Biochemist: A methionine sits on a helix of our target, a LUD domain-containing protein, facing a 78-residue minibinder.

The target sequence: MSFIDRLKIVAGITKNDSTNAYEANNLEVSKDDPVDVIFAKKLIQNNGIFFYCDKKENLIKTMQALNKKLKINTIYCTEQRLQNLLEKSDIEYNSENYTSCDAIISSCEYLIAHHGKIMLSSKQLGSNAIKNLPKEHIVVAYTSQIVKNLNDAMSGINTRYIDNLPSTITTIASSREHNNNNILEGNIKNISVLLIEDFQDQKLI

The starting binder: NPIIVYYELDVPMPSEEYAQEVIRRVQAIADDPSLSPEQKARRILDVFKEAIARGEAEEEGLGKPIFMGSDRLRVRLN

This is the structural model for those sequences.
């Protein structure tokens, strides 16, 4: 059973044909939910936007649908693999100056199901402080980057970076309707996540 | 006193006293002249991982959010 089939069954998550974004009828998290379902529910609960690409050949069309929904003119993008995707998608980007951009696009270290957070490091942000970057933040990630909680994400950092640890590690979250976490204001973003299935024979990002 | 931001984590903390202890441990590592910058970074990461594991375990055990003494831990590595 695919990730999207699990979401449909558990959460009533369906694709909006006009926006290609995913919407849900029931976002209550059950303790029996798979970790990836929990992340999707939490992201949508927090007013994040979720896009999904199940096949490599559909990546450009999915990126174009995302850009159309967000109505973005110029995206700040410093990662070459994402720049290649934007170019193939006919989307304008700036690699040097984020102050002229409507949004930032990046990869991430992990997607954290608990509270629907996203871990970023200096590998995505370089020397930029997250508070100074655009509030519209597009994250491109694989479903395999979804972990249960912050502890698992930190374990992943420790294992993945045997040397050359990132100098900066931070998390971002979407706006919430409930006032129940103490996140820094500059770390609250308008988050859109483009989830890509892991393809056995190659990585796209 | 200038602060260089390295780790900005929103860690659930069981108490303010524990949060202050975490900060003291991180500062002691950062100030240790016998450690290389890489050794400092690795040990600081281990302190954060321990604190996160405790905060998340207590939050799960209570079934509700605990005190969020979310100190943005800021360390200058030399």

How do they meet?

Structural biologist: That methionine is M154. The binder's second helix lies against it, while its first strand pairs with the target strand at I169. Residues numbered above 100 are the target's; the others we discuss are the binder's. All structures and binding changes here are computed predictions, not measurements. Each variant is compared with the best design so far, the incumbent.

Biochemist: Y7 rests on I169, and D10 makes a salt bridge with K117 and touches I183. Would Y7Q with D10E improve our starting design?

Structural biologist: No, it is a predicted setback. The binder can't be placed reliably, so contacts don't explain the loss, and neither edit can be singled out.

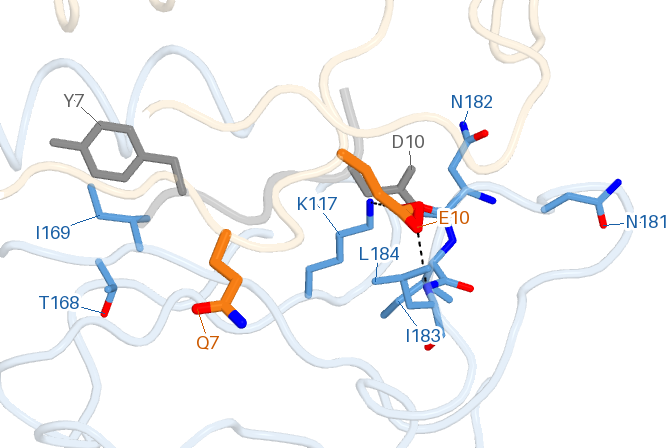
Y7Q and D10E near target K117, I169 and I183, with old side chains gray, new ones orange and target residues blue. These views use one predicted model apiece and draw its polar contacts as dashes; only those that persist from model to model count as bonds in the text.

Biochemist: R42 hydrogen-bonds to N158 and to the backbone of N158, Y161 and I162. Does the design bind better with R42I?

Structural biologist: No, it is predicted to bind worse. Isoleucine only grazes L165. The loss probably reflects arginine's reach and hydrogen-bond donors, which suit backbone carbonyls at the end of a helix.

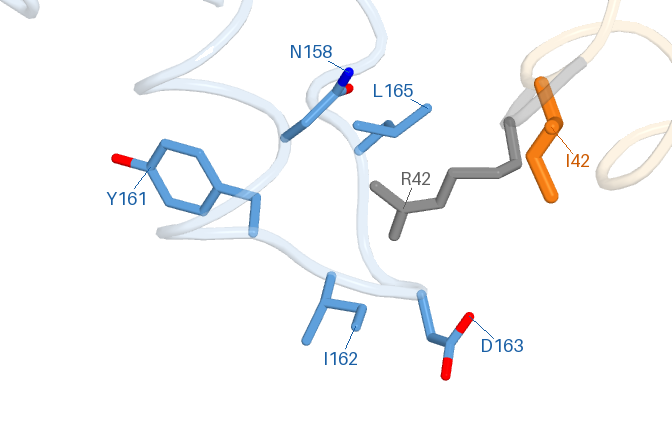
R42I with target N158, Y161, I162 and L165.

Biochemist: K49 lies against M154 and S155, hydrogen-bonding to the latter. Does K49N make a better or a worse binder?

Structural biologist: Neither; modelled binding stays comparable. Asparagine just brushes N151, M154 and N158. R42 loses two backbone bonds and L45 leaves N158, while L9 gains L150. The lysine's contacts seem dispensable, though the incumbent stays.

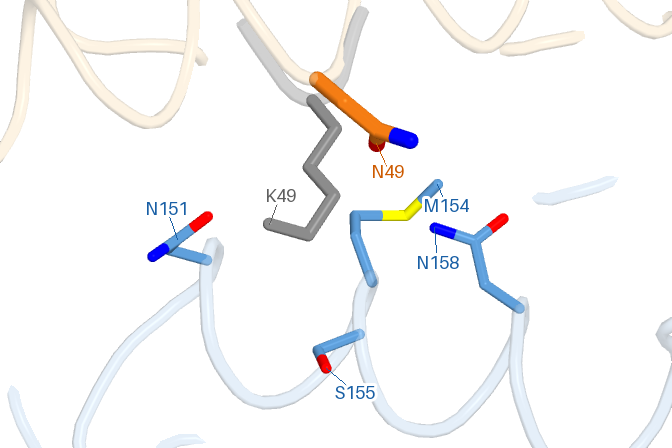
K49N with target N151, M154, S155 and N158.

Biochemist: V5, on the first strand, has no consistent target contact. Would V5H mature affinity?

Structural biologist: No, predicted affinity stays flat. Histidine settles against S167, and R42 loses its bond to the N158 backbone. The added contact may be too peripheral to matter.

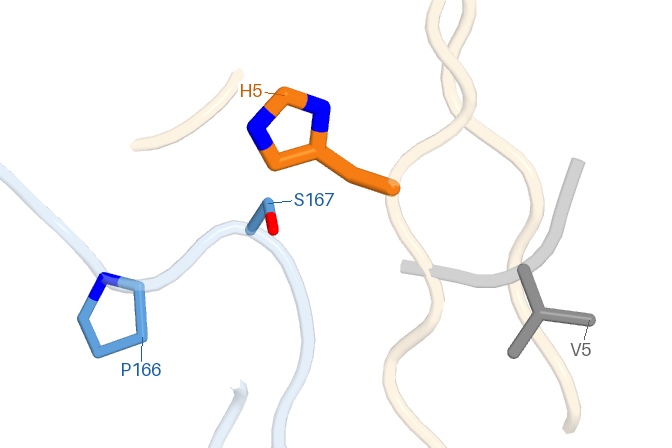
V5H beside target P166 and S167, with the old binder laid onto the new pose.

Biochemist: L45, on the second helix, touches M154, N158 and L165. Could L45F weaken the interaction?

Structural biologist: Unlikely; it is predicted to strengthen it greatly, and this variant becomes the incumbent. Phenylalanine keeps those partners and adds I157 and I169. The larger ring probably fills a hydrophobic hollow between the target's helix and strand more completely. Elsewhere, E8 gains a hydrogen bond to N187, while R42 loses those to the N158 and Y161 backbone.

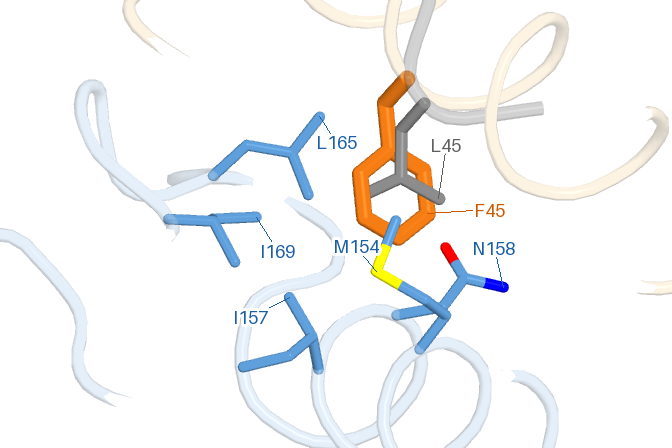
L45F among target M154, I157, N158, L165 and I169.

Biochemist: On the first strand, L9 now touches L150, M154 and I169. True or false: L9D changes binding very little.

Structural biologist: False; computed binding deteriorates sharply. Aspartate instead forms a salt bridge with K117, touches I183, and hydrogen-bonds to T171 and the L184 backbone. Meanwhile D10 loses its K117 bridge and E8 its pairing with T171. The charge seems to avoid the hydrophobic patch and take its neighbours' partners.

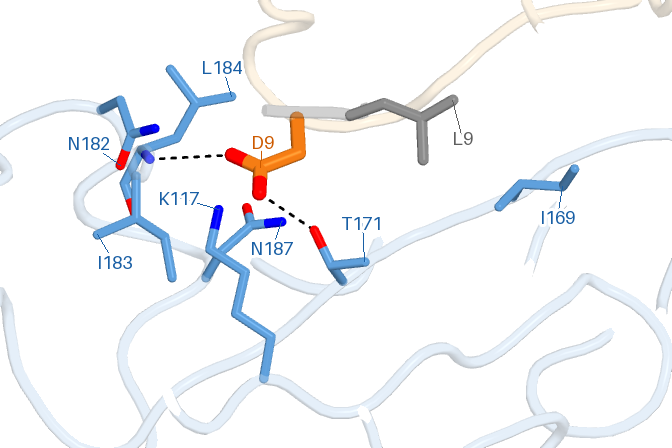
L9D with target K117, I169, T171, I183 and L184.

Biochemist: Y6 pairs backbone to backbone with S167 and I169, and M68, on the second strand, leans on N182. Would Y6T with M68T improve on the incumbent?

Structural biologist: No, the prediction is a lateral change. T6 keeps the pairing, and T68 bonds to N182 through its backbone. Such bonds need no particular side chain, which may explain the tolerance.

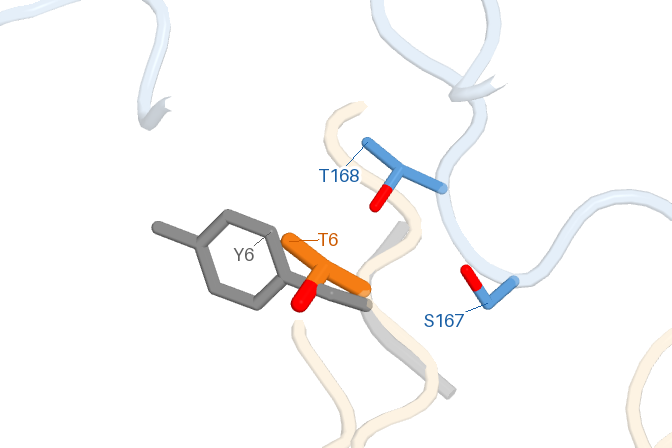
Y6T beside target S167 and T168.

Biochemist: I4 skims S167, and Y7 rests on I169. Is binding better with I4P and Y7L?

Structural biologist: No, it is modelled as worse. Both contacts persist, but E8 loses its packing against T170 and its pairing with T171. Proline may distort the strand, although the Y7 edit could also contribute.

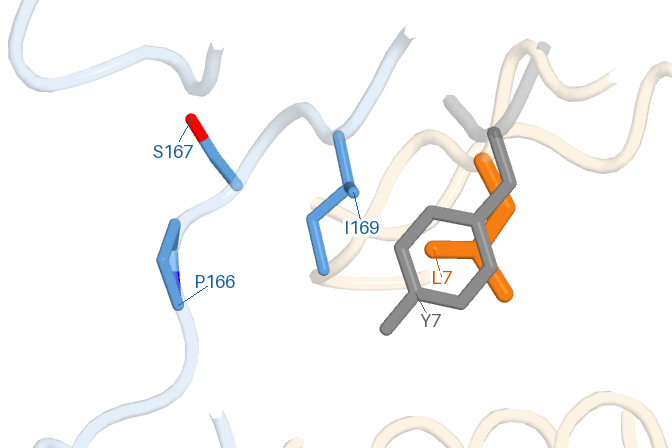
Y7L with target P166, S167 and I169.

Biochemist: R42 now bonds to N158 and the I162 backbone and touches L165. Along the same helix, E56 contacts N149 and L150 and bonds to the backbone of L150 and N151. Do R42L and E56S make a better or a worse binder?

Structural biologist: A far worse one, by prediction. Leucine retains only L165, and serine hardly reaches N149 and N151. K49 also loses M154 and its S155 bond, and D10 loses I183. The pair probably removes polar anchors at both ends of the target helix.

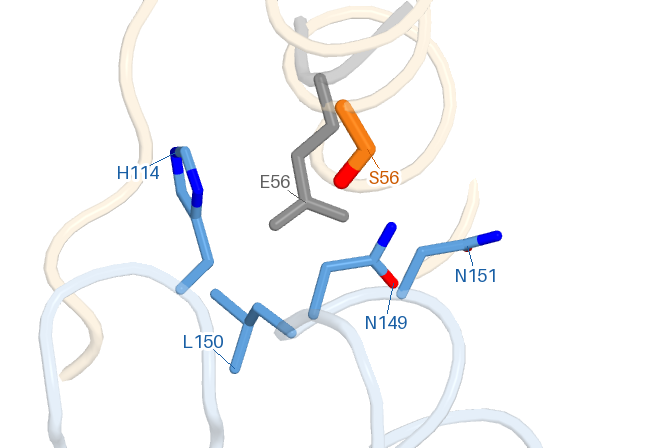
E56S with target H114, N149, L150 and N151.

Biochemist: Y6 pairs with S167 and I169 through its backbone. Would Y6G count as affinity maturation?

Structural biologist: No, computed affinity is level. Even glycine holds the pairing, and D10 adds a backbone bond to K117. The main chain appears to do the work at position 6.

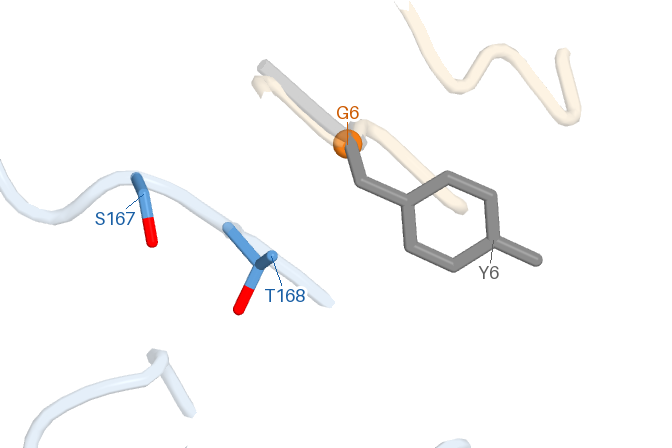
Y6G beside target S167 and T168.

Biochemist: E56 holds the backbone of L150 and N151, while E59 lightly touches H114 and H115. Could E56L with E59N weaken the interaction?

Structural biologist: Yes, it is expected to weaken it. Leucine merely rests on N151, and N59 has no lasting contact. Y7 picks up P166 and T168, but E8 loses its T171 pairing. A carboxylate suits the free backbone amides where a helix begins, so losing E56 is a plausible cause, though the edits aren't separated.

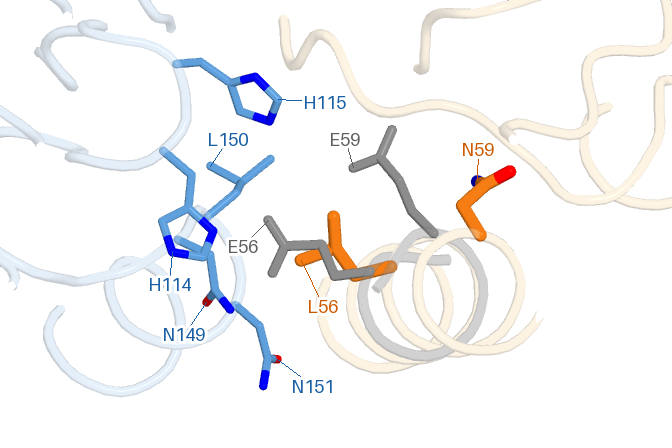
E56L and E59N with target H114, H115, N149, L150 and N151.

Biochemist: E8 pairs with the backbone of I169 and T171, lies against T170, and hydrogen-bonds to T170 and N187. True or false: E8S changes binding very little.

Structural biologist: True, as modelled. Serine drops the T170 hydrogen bond but keeps the packing and pairing, and still bonds to N187. A small polar residue apparently suffices.

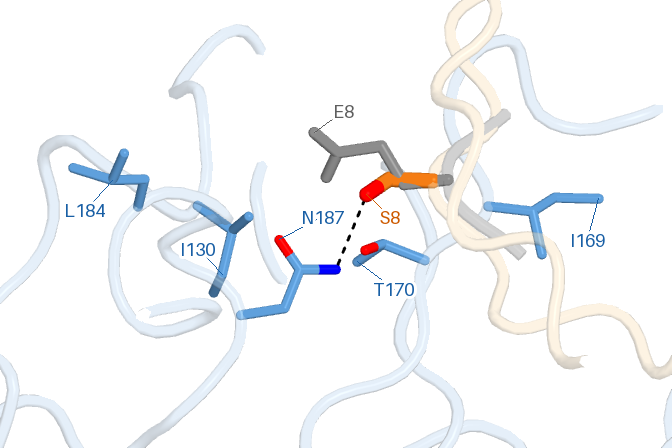
E8S with target I169, T170, L184 and N187.

Biochemist: Y6 pairs with the target strand, and I52, on the second helix, sits against L150, N151 and M154. Would swapping the incumbent for Y6Q with I52V be an improvement?

Structural biologist: No, it is a predicted sideways step. Glutamine keeps the pairing; valine keeps L150 and N151 but misses M154, and E8 loses its N187 bond. A slightly smaller hydrophobic residue seems adequate at position 52.

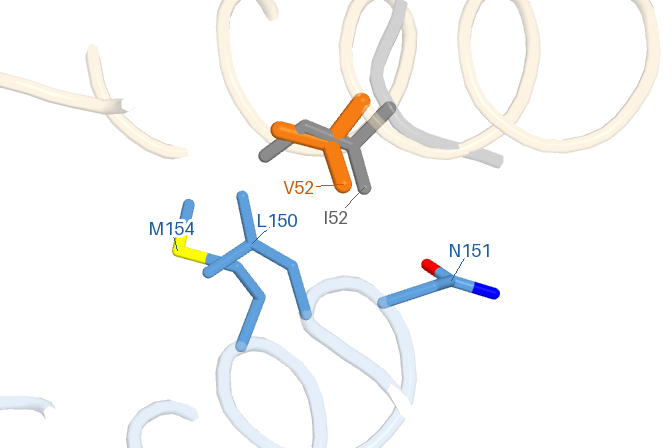
I52V against target L150, N151 and M154.

Biochemist: R42 engages N158, I162 and L165, and E60 only grazes K148. Does the design bind better with R42L and E60Q?

Structural biologist: No, predicted binding is worse. Leucine keeps L165 without the hydrogen bonds, and Q60 finds no regular partner. E60Q may contribute, but every variant lacking R42 fares worse, which points to the arginine's bonds.

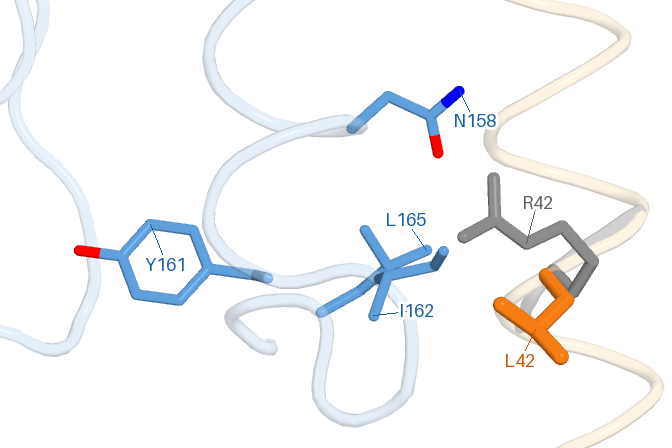
R42L with target N158, Y161, I162 and L165.

Biochemist: I4 brushes S167, and I52 meets L150, N151 and M154. Do I4L and I52R give a better or a worse binder?

Structural biologist: A much worse one in the prediction. No trustworthy pose emerges, so there are no contacts to read. A long, charged arginine plausibly fits badly against L150 and M154, but I4L accompanies it.

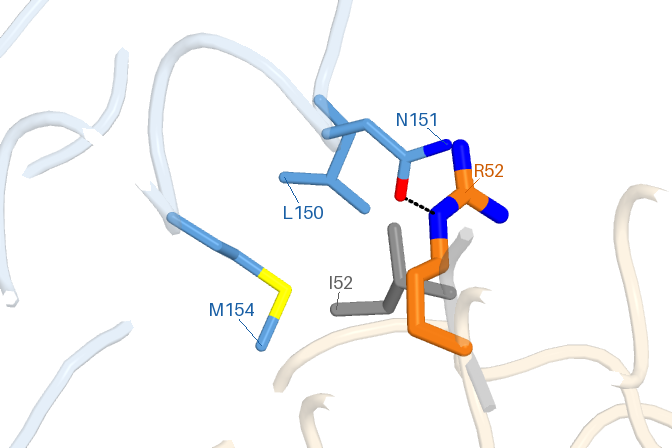
I52R with target L150, N151 and M154.

Biochemist: On the second strand, M68 leans on N182, and D71 has no stable target contact. Would M68T with D71F mature affinity?

Structural biologist: Yes, predicted affinity rises greatly, making this the incumbent. T68 has no steady partner, and F71 only skims L184. E56 gains a hydrogen bond to N149, while L9 loses M154 and I169, and D10 loses I183. These contacts don't explain so large a gain. M68T changes little alongside Y6T, which hints at D71F, but no variant isolates it.

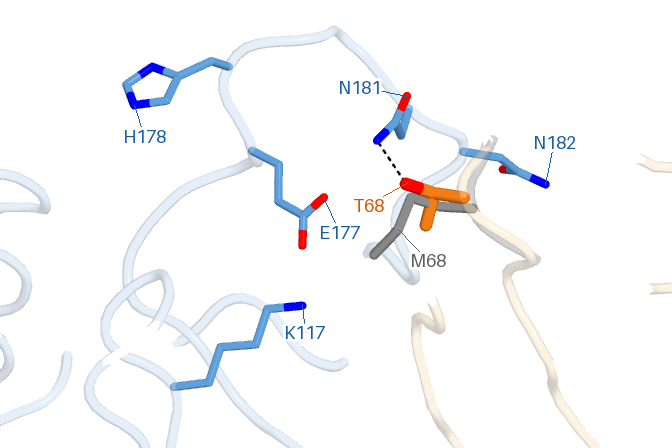
M68T near target K117, N181 and N182.

Biochemist: Which design ranks best overall?

Structural biologist: The one carrying L45F, M68T and D71F. It is predicted to bind far better than the start, with a confidently modelled interface.

Its sequence: NPIIVYYELDVPMPSEEYAQEVIRRVQAIADDPSLSPEQKARRIFDVFKEAIARGEAEEEGLGKPIFTGSFRLRVRLN

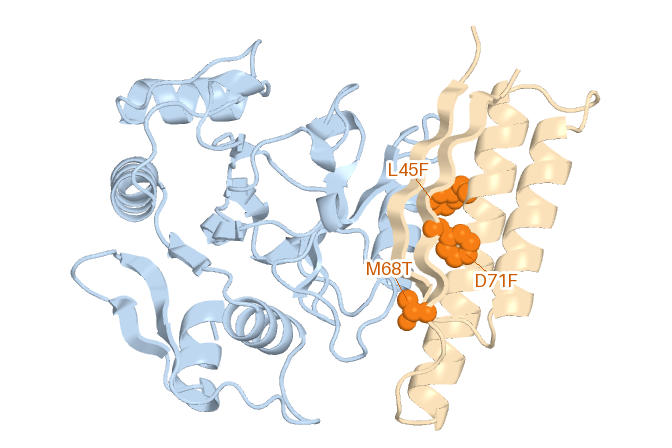
The final complex, with the target pale blue, the binder pale orange and side chains that differ from the start as orange spheres.

Biochemist: So what does this target want from a binder?

Structural biologist: The predictions favor a helix with a hydrophobic middle and polar anchors. In the middle, that means phenylalanine at 45, reaching M154, I157, L165 and I169, and isoleucine or valine at 52 against L150. The anchors are arginine at 42, bonding to N158 and the I162 backbone, and glutamate at 56, bonding to the backbone of L150 and N151.

They also favor a strand paired with S167, I169 and T171 through binder positions 6 and 8, where side chains seem to matter little. Threonine at 68 and phenylalanine at 71 are favored together, for unclear reasons.

They disfavor charge at 9 and hydrophobic replacements for R42. Less certainly, since those edits come in pairs, they disfavor arginine at 52, losing E56, proline at 4, and replacing Y7 or D10.